# Fitting a nanobody to a deazaflavin-dependent oxidoreductase

An isoleucine in one of the target's helices stood out at this site: in the starting model, the nanobody both packed against its side chain and hydrogen-bonded to its backbone. The target was a nitroreductase family deazaflavin-dependent oxidoreductase from Micromonosporaceae. All structures and binding outcomes here were computed predictions, not measurements.

Target sequence: MPIRRFVEYLGHQGWFARMNRSVLPPLDKAMTKVTGGRLIALGIVPALMLTTTGKKSGLPRNQPLAYIPDGENMVLIGSNWGGKKHPGWSYNLIANPKATARVKGKTYPVTARLLEGAERAEKWQKALAIWPAYATYQKRCAPRQIRLFLLTKD

Starting nanobody: QVQLQESGGGLVQAGGSLRLSCAASGSISGIYNMGWYRQAPGKLRELVAAIFSSGITYYADSVKGRFTISRDNAKNTVYLQMNSLKAEDTAVYYCNAVQYVNDDFNLYWGQGTQVTVSS

The predicted pose of the binder on its target:
């Protein structure tokens, strides 16, 4: 079905495309011996389709999100590009941590856990190493602390 | 798989300069950024500067205008030129490399080099 495949394509392209254009240049020009002939930094942050239960409505809410791989798990970062409010999906996950994630064409039931303390700090450091602009987003949205969630497959 | 060799730390008077170097070796294909972090005693490690494979750079606000990150692709080496040093810059400085392969991110860290700024 073309529409379903088009929606899956958009899920892979949405958040990544905006992020790459603002921070990362086209990488086709960076292919060198040093990089082994293929520079994979385009598409650096993979995307998933997250389905949460709406906090107010109780209805399914779908959103494409970038995630950071963490072994078999996935880390979601509620940066909202530095906006003052937390993203709506983060409130949904706090209210109901059961969700589904469609990753690379497969759908998984997942449980989300809000990260705090040292565990959050560790995952935040990895996120900053991958995408330093998160520091700018955190400064922009202060005093709110950007929420990090660990998604585990059920 | 990626080894990072840091050099150039030391003791310097406030207002002085130092240049840190970090040479990458091993399986360096897929490195998409390298950078410098620092950690003072009793503090969390903080990002100082990063350079992407494209040449785009990022700086912490505390070092903008004083520090410059650069890269020599022929030597697989990243540099941090630190000018107008302050006592607050005293820390262990760590080189970092981020590699993206097989849909995952691998982080590599150097051993750290001490920078001490005396008044």
């Amino acid at each position: 079905m073309p529409i379903r495949r088009f929606v899956e394509y958009l899920g892979h392209q949405g958040w990544f495309a905006r992020m790459n254009r603002s921070v990362l240049p086209p990488l086709d020009k960076a292919m060198t011996k040093v990089t082994g002939g293929r520079l994979i930094a385009l598409g650096i942050v993979p995307a998933l389709m997250l389905t949460t239960t709406g906090k107010k409505s109780g209805l399914p809410r779908n959103q494409p999100l970038a995630y950071i791989p963490d072994g078999e798990n996935m880390v979601l970062i509620g940066s909202n590009w530095g906006g003052k409010k937390h993203p709506g999906w983060s409130y949904n996950l706090i209210a109901n941590p059961k969700a589904t994630a469609r990753v690379k064409g497969k759908t998984y039931p997942v449980t989300a856990r809000l990260l705090e303390g040292a565990e959050r700090a560790e995952k935040w450091q990895k996120a900053l190493a991958i995408w330093p602009a998160y520091a700018t987003y955190q400064k922009r949205c202060a005093p709110r602390q950007i929420r990090l969630f660990l998604l585990t497959k059920d | 798989q990626v080894q990072l060799q840091e050099s150039g730390g030391g003791l310097v008077q406030a207002g002085g300069s130092l240049r840190l170097s970090c040479a990458a070796s091993g399986s360096i294909s897929g490195i998409y950024n390298m950078g410098w972090y620092r950690q003072a005693p009793g503090k969390l490690r903080e990002l100082v500067a990063a350079i992407f494979s494209s040449g785009i750079t990022y700086y912490a606000d505390s070092v903008k205008g004083r520090f410059t990150i650069s890269r020599d692709n022929a030597k697989n080496t990243v540099y941090l030129q630190m000018n107008s040093l302050k006592a607050e810059d005293t820390a262990v400085y760590y080189c970092n490399a981020v590699q993206y392969v097989n849909d995952d991110f691998n982080l590599y860290w150097g051993q750290g080099t001490q920078v001490t700024v005396s008044s």

Numbering ran sequentially along each chain, without an antibody scheme. That isoleucine, the target's Ile130, lay in a largely nonpolar stretch with Ala129, Trp131, Pro132 and Ala133. Each mutant was made from, and compared with, the best design up to that point, called the template. All substitutions were in the nanobody.

## CDR1, CDR2 and the surface around Ile130

S29T+S53F+F105T made the nanobody far less likely to bind, by the model, and no reliable pose emerged. Ser29 in CDR1 and Ser53 in CDR2 had made no consistent contact, whereas Phe105 in CDR3 had rested on the target's Pro69 and Ile130. Losing that ring was a plausible cause, though the three substitutions could not be separated.

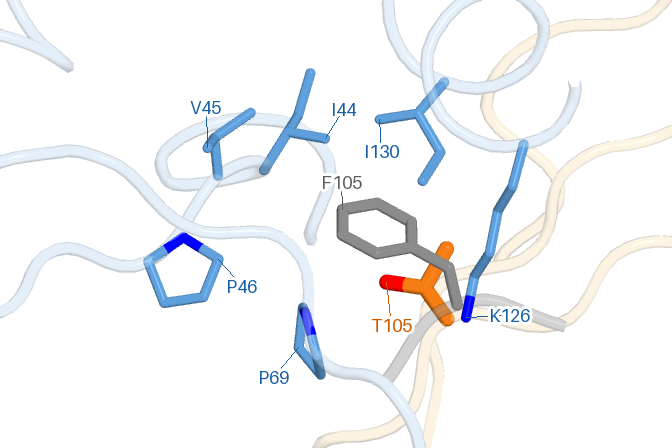
F105T, laid onto the template's pose near target Pro69 and Ile130, with the old side chain gray, the new one orange and target residues blue. These views use one predicted model apiece and draw its polar contacts as dashes; the text follows the consensus of the predictions, so the two can differ.

F52I+Y58A, both in CDR2, was expected to hurt badly. Phe52 had covered the target's Leu24 and Pro132, while Tyr58 had lain against Pro132 and Ala133 and hydrogen-bonded to Thr136. Aromatic faces stack well on proline, and removing both may explain why the model could not place the mutant convincingly.

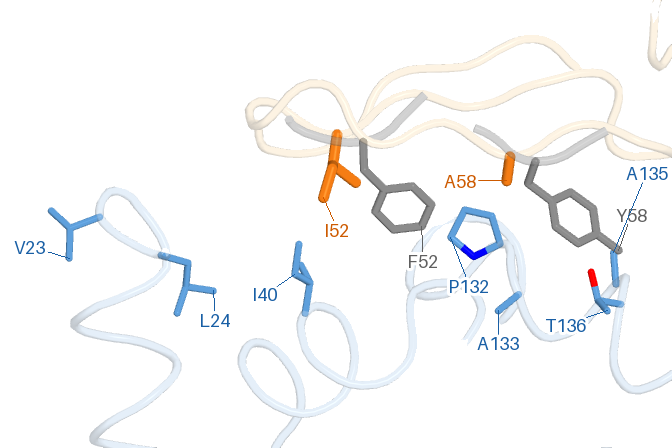
F52I+Y58A beside target Leu24, Pro132, Ala133 and Thr136.

Y32K was expected to help and became the template. Tyr32 in CDR1 had packed against the target's Ile130 and hydrogen-bonded to its backbone, yet the lysine found no lasting partner. The nanobody shifted, and its Asp104 gained a hydrogen bond to the backbone of target Gly71. The benefit probably came from this repositioning.

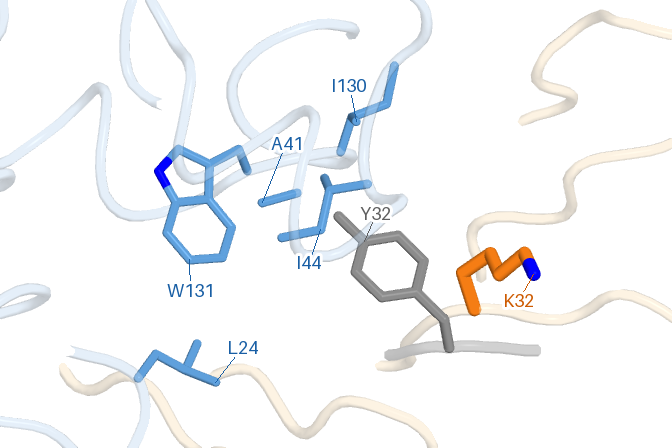
Y32K near target Ile44, Ile130 and Trp131.

## CDR3 between Pro69 and the helix

With D104G+F105W, binding became much less likely, by the model. The nanobody's Asp104 had touched the target's Pro69, bonded to Gly71 and formed a salt bridge with Lys126; glycine kept none of this. Trp105 still reached target Pro69 and Ile130 and added Lys126, but in a displaced pose. Either the lost polar anchor or the bulkier ring could have been responsible.

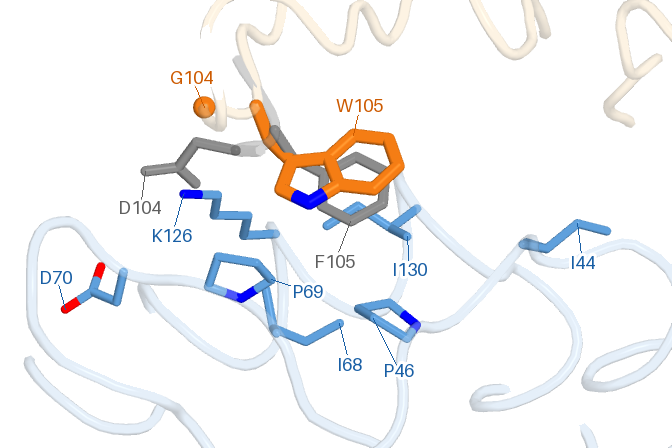
D104G+F105W with target Pro69, Lys126 and Ile130.

V98I was expected to hurt. The CDR3 isoleucine met the same target residues as valine, Ala129 and Ile130, while the pose moved and the nanobody's Phe105 picked up target Ile68. The contacts offered no clear explanation, though the extra carbon may have crowded a snug fit.

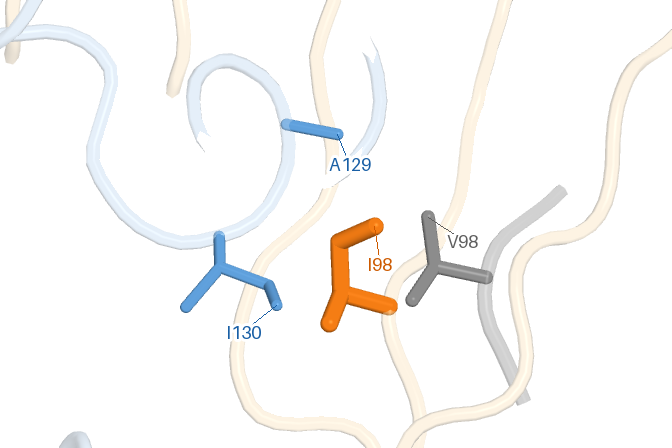
V98I against target Ala129 and Ile130.

The model rated D104G+F105H far less likely to bind. Gly104 only grazed the target's Pro69, while His105 traded that proline for target Val45 and a hydrogen bond to the Ile44 backbone, keeping Ile130. As the nanobody moved, its framework gained contacts with target Ala121 and Gln125, and its Tyr58 left Ala133. The new polar contacts apparently did not repay the lost salt bridge and altered packing.

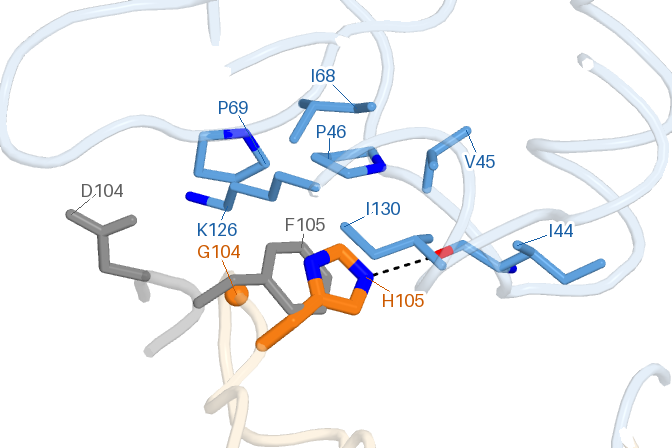
D104G+F105H among target Ile44, Val45, Pro69 and Ile130.

D104L+F105Y was also expected to hurt, though less severely. Leu104 merely brushed the target's Gly71 and could not pair with Lys126. Tyr105 hydrogen-bonded to the target's Ile44 backbone and packed against Ile68, Pro69, Lys126 and Ile130. Keeping a phenylalanine-like ring may have limited the damage here.

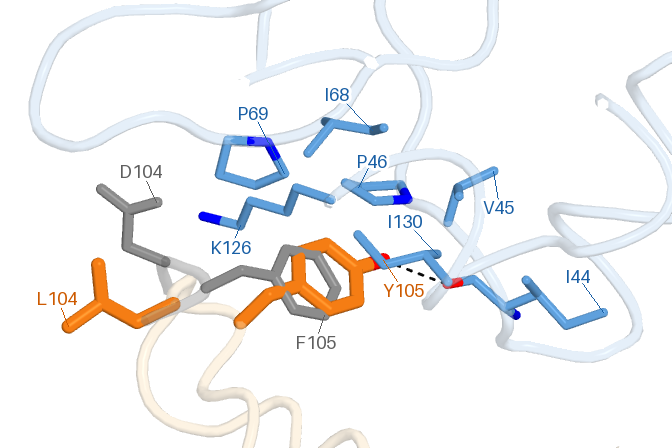
D104L+F105Y near target Ile44, Ile68, Pro69, Lys126 and Ile130.

## The Pro132 patch and the CDR3 loop

Y58F+D103S+D104T was more likely to bind, by the model, and was carried forward. Without a hydroxyl, Phe58 gave up the bond to target Thr136 but added Trp131 to Pro132 and Ala133. Ser103 replaced a salt bridge to the target's Lys104 with a hydrogen bond, and the nanobody's Thr104 made no stable contact.

In the adjusted pose, the nanobody's Tyr100 reached target Pro46 and its Phe105 reached Ile68. Broader nonpolar packing may have outweighed the lost charge pairs, although no single substitution could be credited. The salt bridge to target Lys126 was evidently dispensable in this combination.

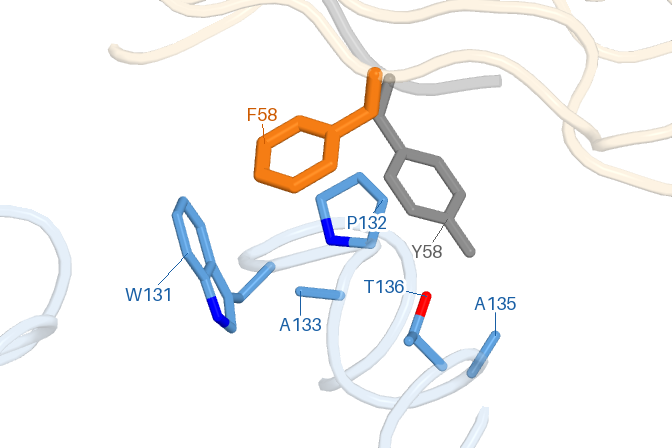
Y58F beside target Trp131, Pro132, Ala133 and Thr136.

F105W on its own was expected to hurt considerably. In the new template, Phe105 nestled among the target's Val45, Pro46, Ile68, Pro69 and Ile130, with its backbone hydrogen-bonded to Lys126. Tryptophan retained only Ile130, and the nanobody's Tyr100 and Ser103 lost their holds on target Pro46 and Lys104. The indole seemed too large to sit in this pocket without disturbing the loop.

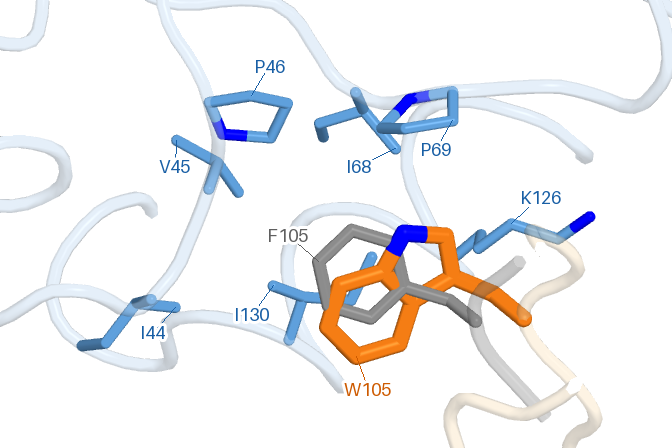
F105W among target Val45, Pro46, Ile68, Pro69 and Ile130.

F58Y+F105T left the nanobody much less likely to bind, by the model, with no trustworthy pose. It returned a hydroxyl to the ring over target Pro132 and put a small polar residue where Phe105 had filled the pocket. Since earlier templates had docked with Tyr58, threonine was the likelier culprit.

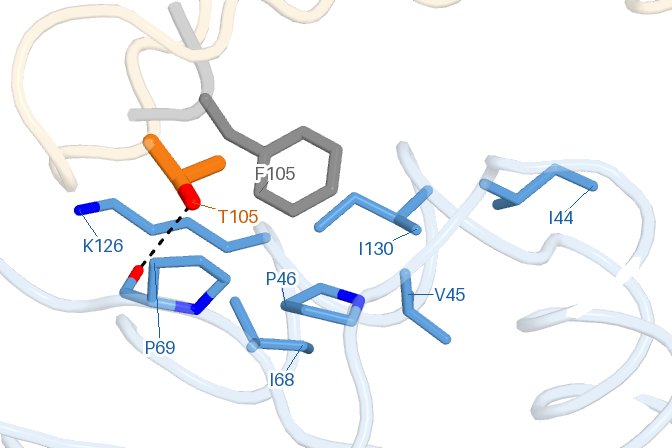
F105T near target Val45, Ile68, Pro69 and Ile130.

For F105Y alone, the predicted harm was large. Tyrosine hydrogen-bonded to the target's Ile44 backbone and kept Ile68, Pro69 and Ile130, but lost Val45, Pro46 and the bond to Lys126. The nanobody's Tyr100 also left target Pro46, and its Asn33 lost a bond to the Ile130 backbone. Accommodating a single hydroxyl apparently cost more than its hydrogen bond returned.

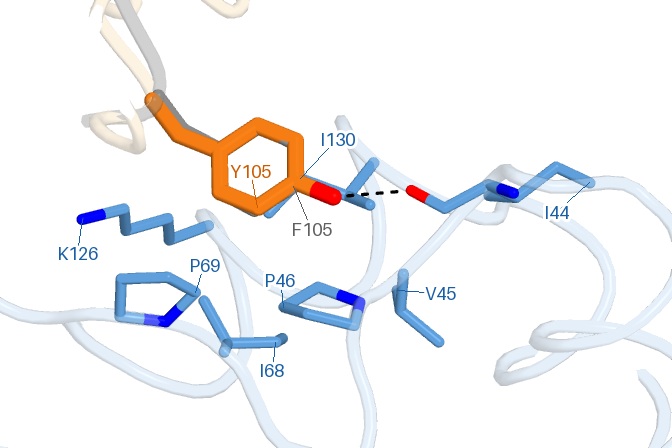
F105Y with target Ile44, Ile68, Pro69 and Ile130.

S103D+L107F was expected to help, and it took over as the template. Asp103 restored the salt bridge with the target's Lys104. Phe107, also in CDR3, kept leucine's contacts with target Lys126 and Ala129 and extended to Ile130. The nanobody's Tyr100 gained target Pro69, while its Phe105 let go of Pro46. The charge pair, the broader ring or both could have supplied the gain.

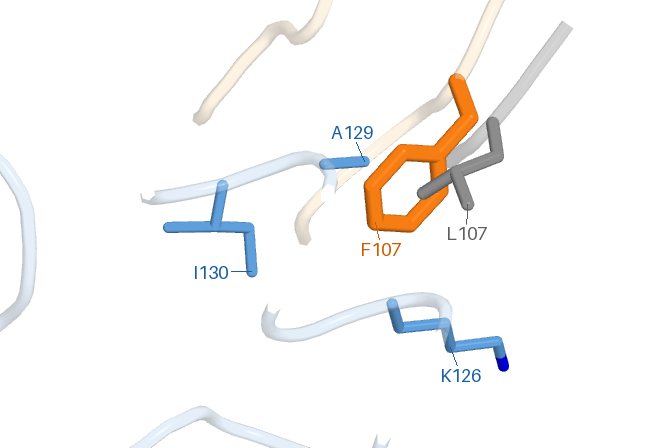
L107F against target Lys126, Ala129 and Ile130.

## The aromatic contacts of CDR2 and CDR3

F58I+Y100R was less likely to bind, by the model. Ile58 held target Pro132 but no longer reached Ala133. Arg100 kept target Pro46 and hydrogen-bonded to the Gly43 backbone, but lost Pro69, and the nanobody's Phe105 slipped off Val45. Flat rings seemed to cover these nonpolar patches better than a branched or charged chain.

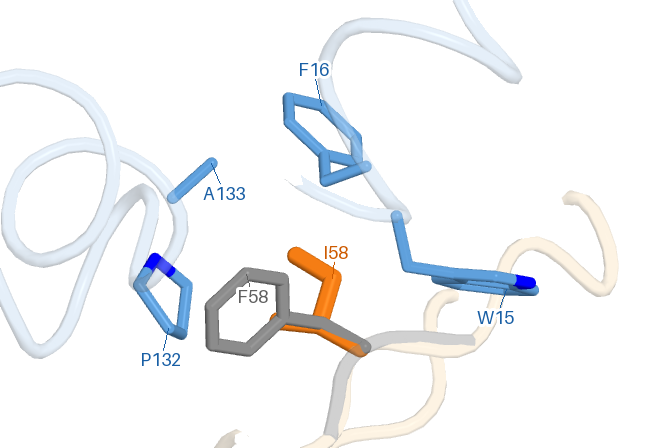
F58I near target Pro132 and Ala133, with the old binder laid onto the new pose.

N33Q+F52L+F105M was expected to hurt severely and yielded no dependable pose. Asn33 in CDR1 had hydrogen-bonded to the backbone of target Ala129 and Ile130, an arrangement a longer amide might not reproduce. Phe52, by then against target Ile44, Trp131 and Pro132, lost its ring, as did Phe105. The blame could not be apportioned.

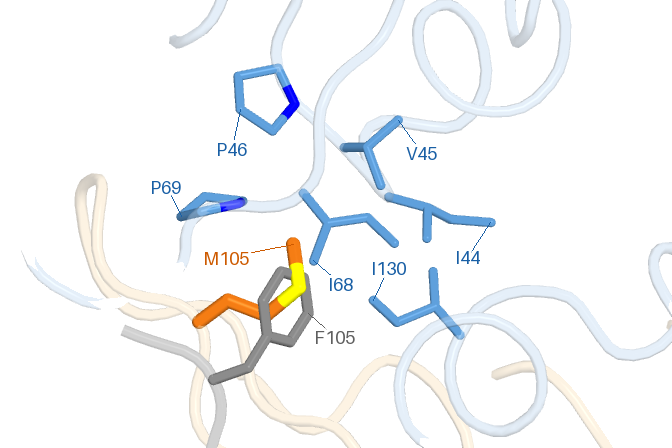
F105M among target Val45, Ile68, Pro69 and Ile130.

By the model, F52W+Y100V+F105N was far less likely to bind, and its placement was uncertain. It enlarged the ring beside target Trp131, shortened the side chain spanning Pro46 and Pro69, and put an amide into the nonpolar pocket. Any of these could have spoiled the fit.

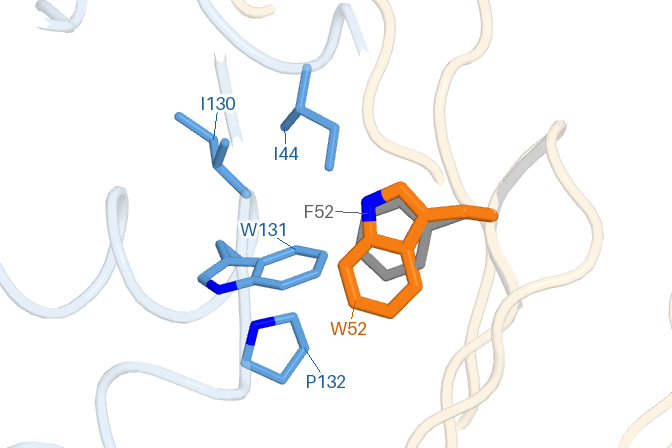
F52W laid onto the template's pose beside target Ile44, Trp131 and Pro132.

F52D+Y100W was likewise expected to do major harm, with no credible complex. Aspartate brought a charge to the greasy patch of target Ile44, Trp131 and Pro132, where shedding water would presumably be costly. Tryptophan may also have been too bulky for Tyr100's place against the target's two prolines.

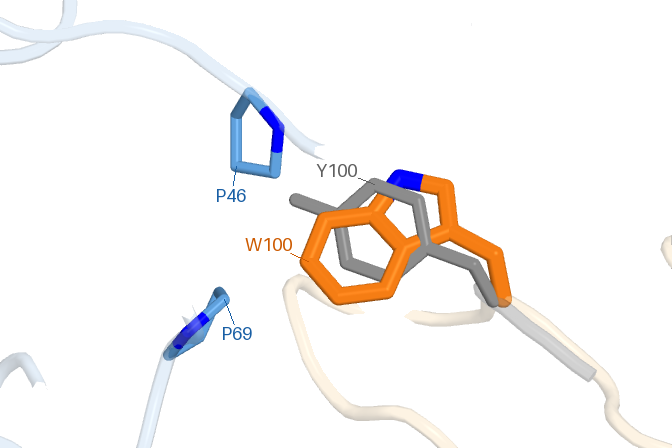
Y100W laid onto the template's pose at target Pro46 and Pro69.

F52L+F58Y made binding less likely, by the model. Leu52 kept target Ile44 and Trp131 but lost Pro132, while Tyr58 touched Pro132 and Ala133 as phenylalanine had. The pose shifted. Thinner coverage of the proline was a reasonable explanation, though the added hydroxyl may have contributed.

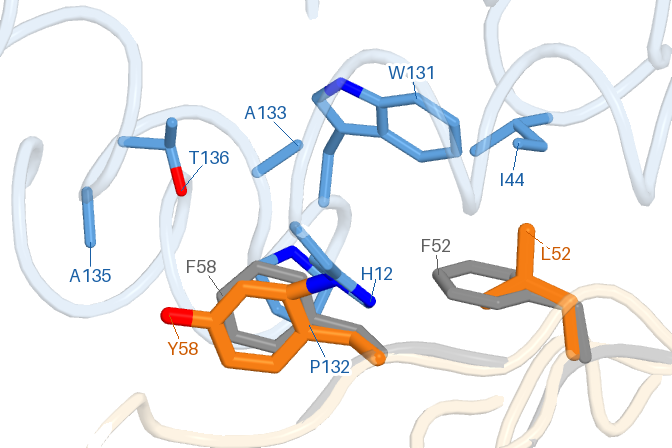
F52L+F58Y near target Ile44, Trp131, Pro132 and Ala133, with the old binder laid onto the new pose.

F105V was expected to hurt greatly. Valine still touched the target's Pro69 and Ile130 but fell short of Val45 and Ile68. The nanobody moved, its Val98 left target Ile130, and its Tyr100 gained a hydrogen bond to the Ile44 backbone. Being nonpolar seemed insufficient without the reach to fill the pocket.

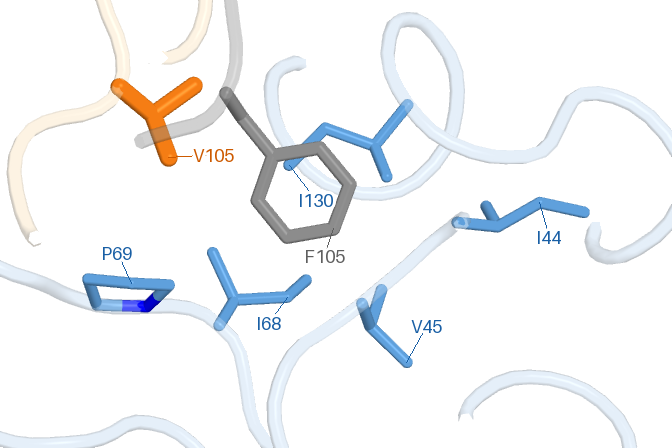
F105V among target Val45, Ile68, Pro69 and Ile130.

## What this surface wanted

The best design was the template left by S103D+L107F, which differed from the start by Y32K+Y58F+D104T+L107F. By the model, it was far more likely to bind than the starting nanobody, and its interface was predicted with confidence.

Best design: QVQLQESGGGLVQAGGSLRLSCAASGSISGIKNMGWYRQAPGKLRELVAAIFSSGITFYADSVKGRFTISRDNAKNTVYLQMNSLKAEDTAVYYCNAVQYVNDTFNFYWGQGTQVTVSS

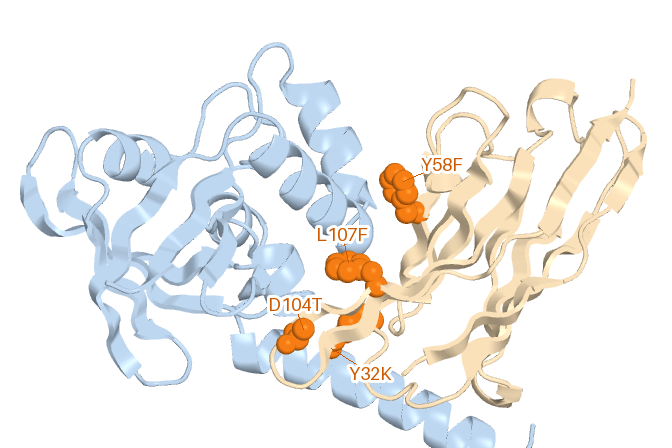
The whole final complex, with the target pale blue, the binder pale orange and side chains that differ from the start as orange spheres.

The predictions favored nonpolar side chains of well-matched size around the target's Ile130. The clearest case was the nanobody's Phe105, set among target Val45, Ile68, Pro69 and Ile130, where larger, smaller and hydroxyl-bearing replacements each fared much worse on their own. Next to the target's Ala129, Val98 was preferred to isoleucine.

Other rings were supported only by combined substitutions: the nanobody's Phe52 and Phe58 around target Pro132, Tyr100 across target Pro46 and Pro69, and Phe107 along the helix at Lys126, Ala129 and Ile130.

Polar groups in the best model had specific partners. The nanobody's Asn33 bonded to the backbone of target Ala129 and Ile130, and its Lys32, favored over tyrosine, ended up bonded to the Gly43 backbone. Its Asp103 and Asp61 paired with target Lys104 and Lys139, respectively.

The predictions argued against replacing Phe105, stripping the rings from around target Pro132, or accepting a new hydrogen bond at the expense of nonpolar packing.